A single tyrosine, borne on a helix, borders a stretch of arginine-rich β-sheet in a gammaproteobacterial phosphomannomutase. This surface is the target for a helical minibinder of 93 residues. All structures and outcomes here are computed by a predictive model, and real binding may differ.

Target sequence: MLLAAAGEGVISTLVKALPQRFTHSDRIQSFATEKSQMMIAEGKSDLANLLTLLGFDNVEIKSVDETDGLRITLSDQRIVHLRPSGNAPELRCYVEADSYENSKDCVERSLRYVQSL

Starting binder sequence: SLSSSEMEIKANAMQKAMREAAKEIKKEGISAENAADIFLDKTLEKEGFDKNDIVDLLKNGYLTEIDIEYFLNKAFGDDADKVAEKFVKKVNS

In the starting complex, binder Glu8 and Tyr62 rest against that tyrosine, target Tyr100. The binder's fourth helix lies across the sheet, where its Asp67 hydrogen-bonds to target Ser25, its Glu69 pairs with target Arg83 and Arg92, and its Tyr70 meets target His81, Arg83 and Tyr94. Every mutation below is in the binder, and each variant is built on the current lead, initially the starting design.

Calculations indicate that Glu47→Ile + Tyr62→Ala disfavors complex formation. Both positions lie in loops. Glu47 only grazes target Met1, whereas Tyr62 covers target Tyr100 with a ring that alanine cannot replace. That loss may matter, but the variant has no reliable pose to inspect. The starting design is retained.

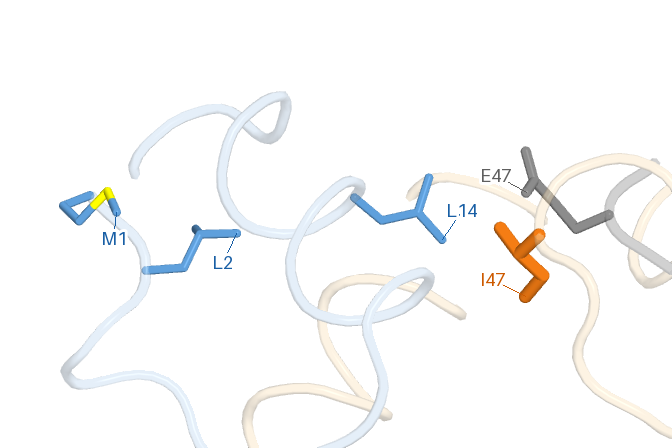
Glu47→Ile near target Met1, Leu2 and Leu14, with the old side chain gray, the new one orange and target residues blue. Throughout, dashed lines are the polar contacts of just the one model drawn; the text counts only contacts that most of the models share.

The predicted effect of Arg19→Glu + Glu45→Lys + Ile66→Leu is an improvement. In the first helix, position 19 trades a hydrogen bond to target Tyr94 for a salt bridge to target Arg21, despite the like charge of target Glu96 nearby. In the fourth, Leu66 keeps isoleucine's contacts with target Ser25, Asp26 and Arg27 and also reaches Arg92. Position 45, in the second helix, makes no lasting contact. The gains apparently outweigh hydrogen bonds lost by binder Gln15 and Thr64, and this variant becomes the current lead.

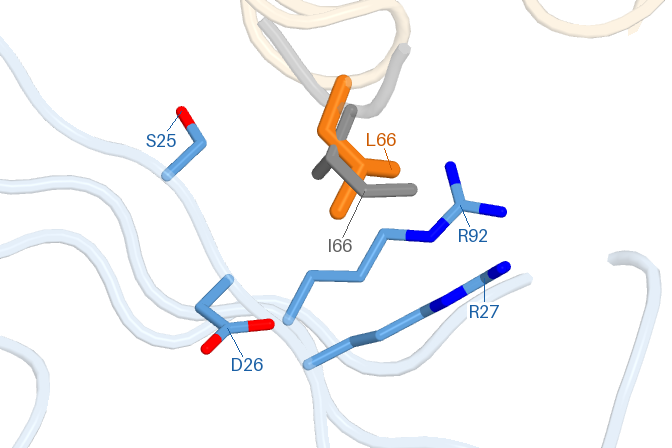
Ile66→Leu beside target Ser25, Asp26, Arg27 and Arg92.

Compared with the current lead, Leu66→Met + Asn73→Ser is expected to bind less well. The flexible methionine loses target Asp26, while serine, farther along the same helix, brushes only target Arg83, where asparagine also brushed Asp68. Binder Asp78 gains target Gly86, but binder Asp81 releases target Asn87. Thinner packing plausibly explains the decline, and neither mutation is kept.

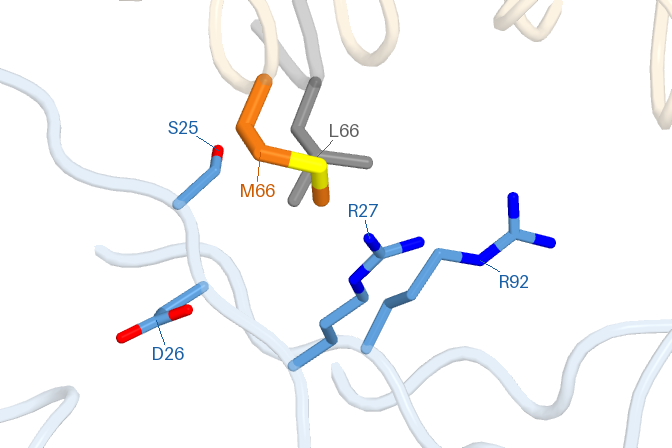
Leu66→Met beside target Ser25, Asp26, Arg27 and Arg92.

Engineered into the current lead, Asn12→Ser + Lys46→Ile tightens modelled binding. Asn12, in the first helix, makes only glancing contact with target Gln20 and Arg21. The shorter serine hydrogen-bonds to the backbone of target Arg21 and sits against Phe22, suggesting that a small polar group fits here. Binder Gln15 also regains a hydrogen bond to target Thr23, while position 46, in the second helix, stays clear of the target. Both mutations are carried forward.

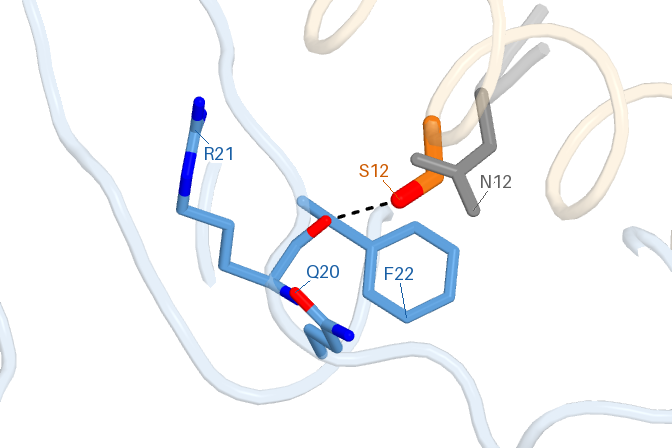
Asn12→Ser beside target Gln20, Arg21 and Phe22.

If Glu47→Gln + Phe71→Ala is introduced, the prediction is stronger binding. Loop residue 47 merely shifts a faint contact from target Leu14 to Leu18. Alanine gives up the packing of Phe71, in the fourth helix, against target Tyr94, and binder Gln15 loses its hydrogen bond again. The contacts do not explain the gain, but both mutations join the current lead.

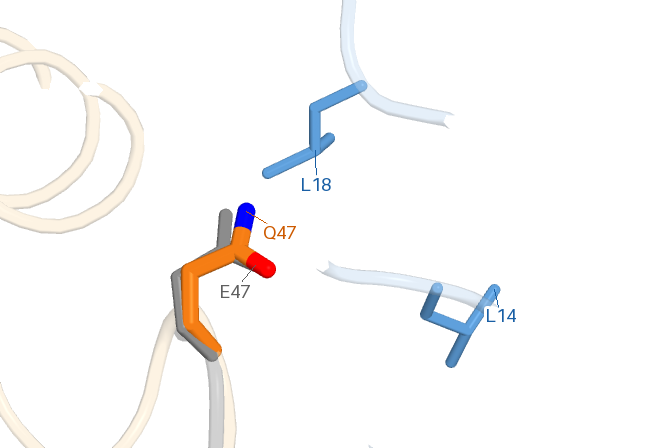
Glu47→Gln near target Leu14 and Leu18.

The model indicates that Ser12→Asn + Glu69→Asn disfavors association. Asn12 still touches target Phe22 but hydrogen-bonds to Gln20 in place of the Arg21 backbone. Asn69 reaches target Arg83 and Arg92 through hydrogen bonds where glutamate formed salt bridges. A neutral amide is probably a poorer partner for these positive charges, although the change at position 12 may contribute. The variant is set aside.

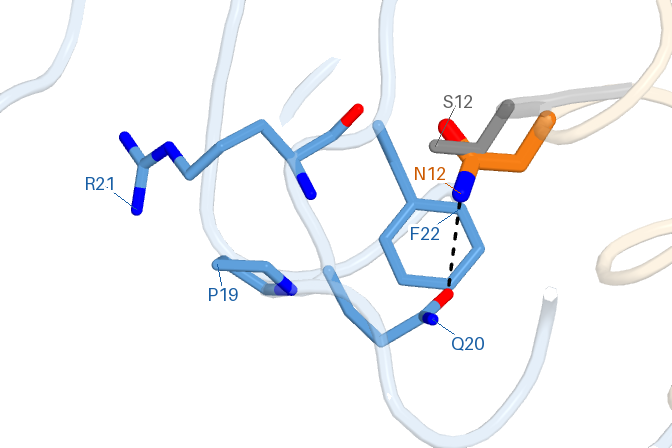
Ser12→Asn beside target Pro19, Gln20, Arg21 and Phe22.

The computed effect of Glu8→Met + Ser12→Pro + Leu66→Trp is a large reduction in binding, with no dependable pose. In the current lead, Glu8 lies against target Phe22 and Tyr100. Proline removes the hydroxyl of Ser12 and may distort the first helix, while tryptophan may crowd the leucine's place on the sheet. None is adopted.

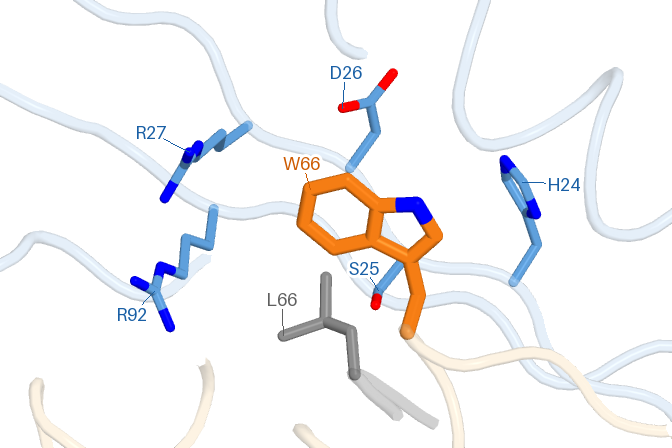
Leu66→Trp beside target His24, Ser25, Asp26, Arg27 and Arg92.

Against the current lead, Tyr70→Ser + Asn73→Arg fares far worse in the prediction and is rejected. Tyr70 hydrogen-bonds to target Arg71 and His81 while its ring packs against His81, Arg83 and Tyr94, a reach serine cannot match. Arginine at 73 would also bring positive charge to where asparagine touches target Arg83. Without a trustworthy pose, both explanations remain inferences.

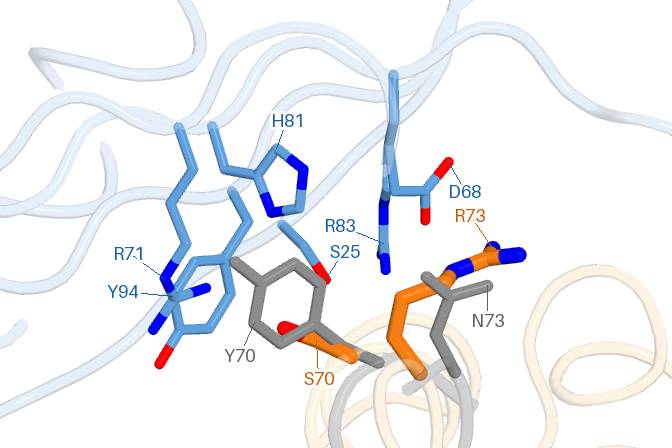
Tyr70→Ser and Asn73→Arg among target Asp68, Arg71, His81, Arg83 and Tyr94.

Built into the current lead, Glu6→Tyr + Phe49→Gly + Leu66→Lys sharply loosens predicted binding and leaves the pose unresolved. Glu6, in the first helix, has no stable target contact, and loop residue Phe49 only skims target Val15, though glycine could weaken the binder's own fold. Lysine at 66 would put positive charge near target Arg27 and Arg92. All three are discarded.

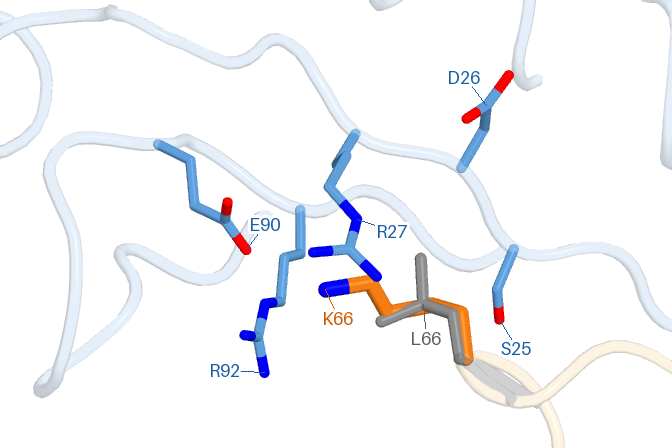
Leu66→Lys near target Ser25, Asp26, Arg27, Glu90 and Arg92, with the variant laid onto the earlier design's pose.

If Ala13→Asn + Glu19→Ile + Leu66→Trp is introduced, severe impairment is expected. Position 13, in the first helix, remains marginal, brushing target Gln20 instead of Val15 and Leu18. Isoleucine cannot sustain the salt bridge to target Arg21, and tryptophan, for all its bulk, loses target Arg92. Binder Lys16 and Asp81 shed contacts too, so the cost may be shared. The current lead stands.

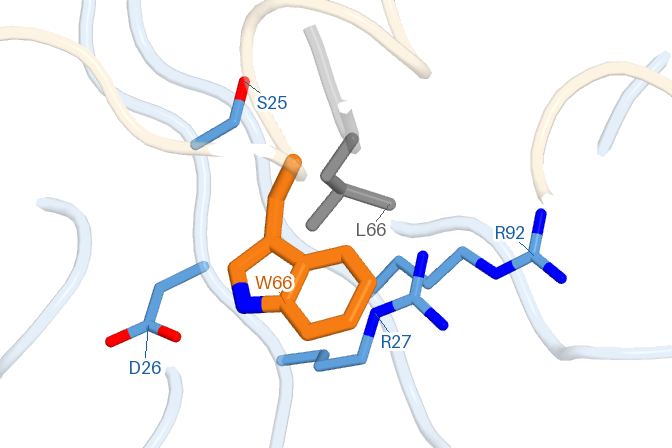
Leu66→Trp beside target Ser25, Asp26, Arg27 and Arg92.

Calculations indicate that Lys23→Ala + Asn73→Tyr favors complex formation. Position 23, in the first helix, has no persistent target contact in either form. Asn73 rests on target Arg83 alone, whereas tyrosine spreads across Asp68, His81 and Arg83. Aromatic rings pack well against histidine and arginine, which likely offsets the contacts that binder Lys16 loses with target Pro19 and Arg21. This variant becomes the current lead.

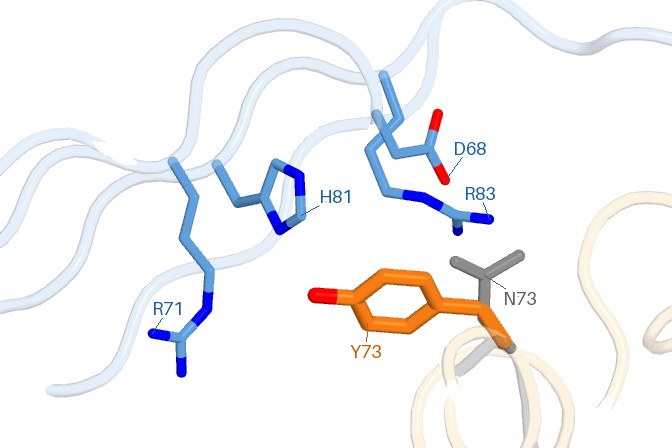
Asn73→Tyr among target Asp68, Arg71, His81 and Arg83.

The modelled effect of Glu19→Arg + Gln47→Gly is a steep fall in binding. Arginine abandons the salt bridge to target Arg21 and only grazes Thr23 and Tyr94, while position 47 is out of steady contact before and after. Binder Gln15 recovers its hydrogen bond, but binder Asp81 loses a salt bridge to target Arg92. Charge reversal is the likelier cause, and neither mutation is retained.

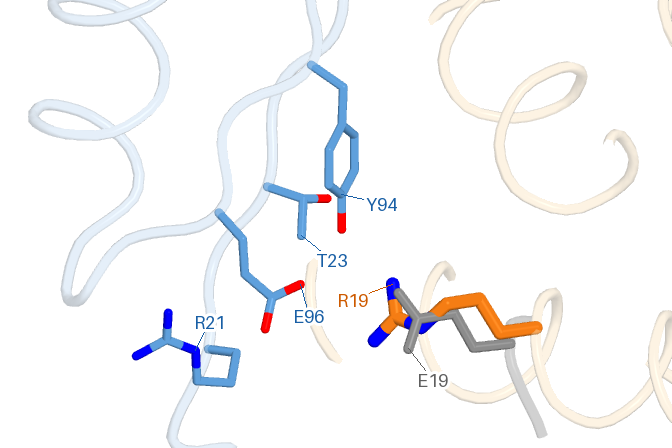
Glu19→Arg near target Arg21, Thr23, Tyr94 and Glu96.

Relative to the current lead, Glu19→Gln + Asp67→Tyr + Tyr70→Arg is predicted to bind far less well. The variant removes the charge facing target Arg21, replaces the compact aspartate bonded to target Ser25, and puts a cation near target Arg71 and Arg83. Any of these could be responsible, as no credible pose emerges. It is dropped.

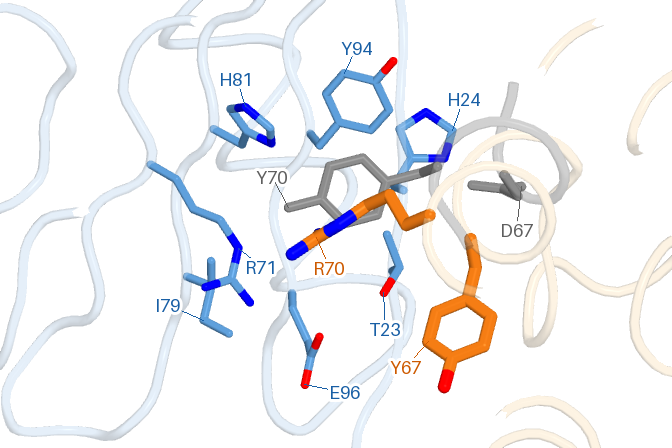
Tyr70→Arg and Asp67→Tyr near target Thr23, His24, Arg71, His81, Tyr94 and Glu96.

Engineered into the current lead, Ala11→Leu + Asn52→Lys greatly weakens computed binding. Leucine reaches from the first helix to target Tyr100, with which alanine had no steady contact, and binder Gln15 bonds to target Thr23, but the pose shifts. Position 52, in the third helix, stays off the interface. The added bulk may displace the binder, so a new contact need not be a gain. Neither mutation is kept.

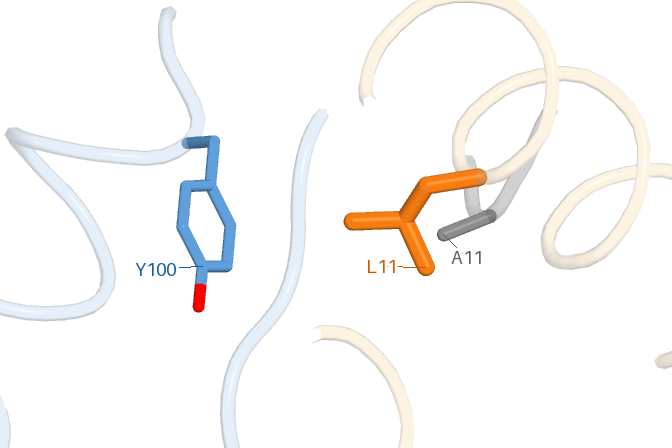
Ala11→Leu beside target Tyr100.

If Ile9→Ala + Glu69→Ser is introduced, the forecast is impaired binding. Ile9, in the first helix, packs against target Pro19, whereas alanine just brushes Phe22. Serine forfeits the salt bridges to target Arg83 and Arg92. The binder moves, its Glu19 parts from target Arg21, and its Tyr70 exchanges side-chain hydrogen bonds for backbone ones. Shortening both side chains apparently unseats it, and the variant is rejected.

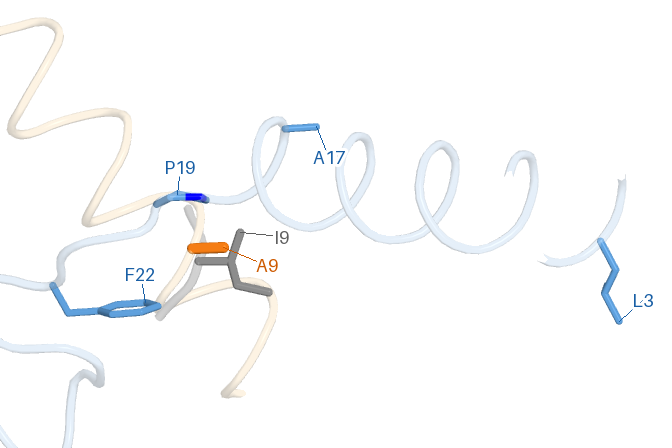
Ile9→Ala near target Leu3, Ala17, Pro19 and Phe22.

The model indicates that Glu8→Met + Glu19→Leu + Glu69→Met strongly disfavors association, and it finds no convincing pose. Glu8 lies against target Tyr100, and the other two glutamates pair with target arginines. Hydrophobic replacements presumably leave those positive charges without partners. The current lead is unchanged.

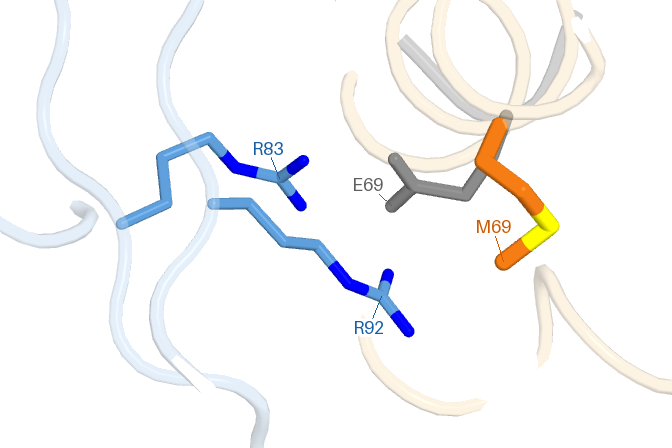
Glu69→Met near target Arg83 and Arg92, with the variant laid onto the earlier design's pose.

The expected effect of Glu19→Arg + Thr64→Leu is a major loss of binding. Loop position 64 only skims target Ser25 with either side chain. Arg19 again loses the salt bridge to target Arg21, and the restored hydrogen bond from binder Gln15 does not compensate. Seeing this with a different accompanying mutation strengthens the case against arginine at 19. The variant is discarded.

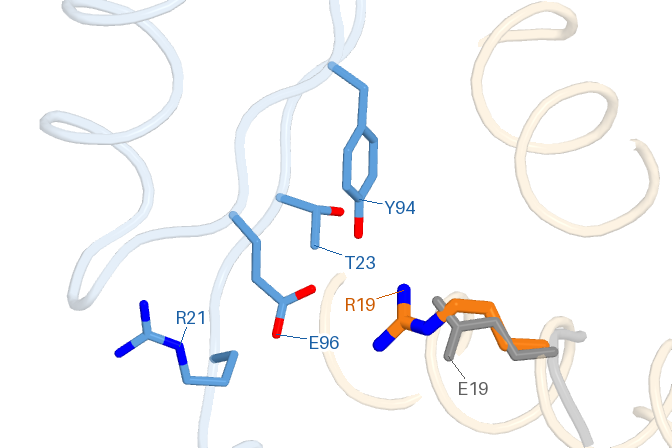
Glu19→Arg near target Arg21, Thr23, Tyr94 and Glu96.

Compared with the current lead, Glu8→Asp + Tyr73→Met is computed to be far worse. The shorter aspartate contacts target Phe22 instead of Tyr100, and methionine keeps target Arg83 but loses Asp68 and His81. The pose shifts, breaking the salt bridges from binder Glu69 to target Arg83 and from binder Asp81 to target Arg92. Length at 8 and a ring at 73 may both help seat the binder, and both original residues stay.

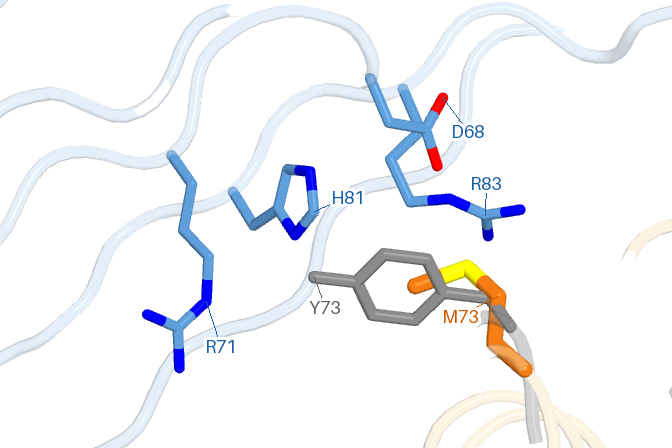
Tyr73→Met among target Asp68, Arg71, His81 and Arg83.

The best design overall carries Asn12→Ser + Arg19→Glu + Lys23→Ala + Glu45→Lys + Lys46→Ile + Glu47→Gln + Ile66→Leu + Phe71→Ala + Asn73→Tyr. It is predicted to bind far better than the starting design, with a confidently modelled interface.

Final binder sequence: SLSSSEMEIKASAMQKAMEEAAAEIKKEGISAENAADIFLDKTLKIQGFDKNDIVDLLKNGYLTELDIEYALYKAFGDDADKVAEKFVKKVNS

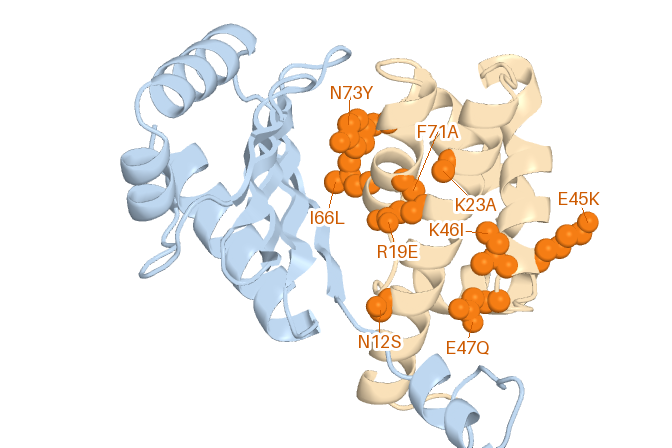
The final complex, with the target pale blue, the binder pale orange and side chains that differ from the start as orange spheres.

Because no mutation is tested alone, the preferences of this target are inferred from combinations. The predictions favor acidic partners for its arginines: binder Glu19 for target Arg21, binder Glu69 for target Arg83 and Arg92, and binder Asp81 for target Arg92. Along the fourth helix they favor leucine at 66, aspartate at 67 for hydrogen bonding to target Ser25, and tyrosines at 70 and 73 to cover the sheet around target His81 and Arg83. Elsewhere, they favor a small hydroxyl at 12 for the target's Arg21 backbone, binder Ile9 against target Pro19, and binder Glu8 and Tyr62 against target Tyr100. The changes they disfavor are neutralizing the paired acids, placing positive charge beside the arginines, removing the interface tyrosines, and adding bulk at binder positions 11 or 66.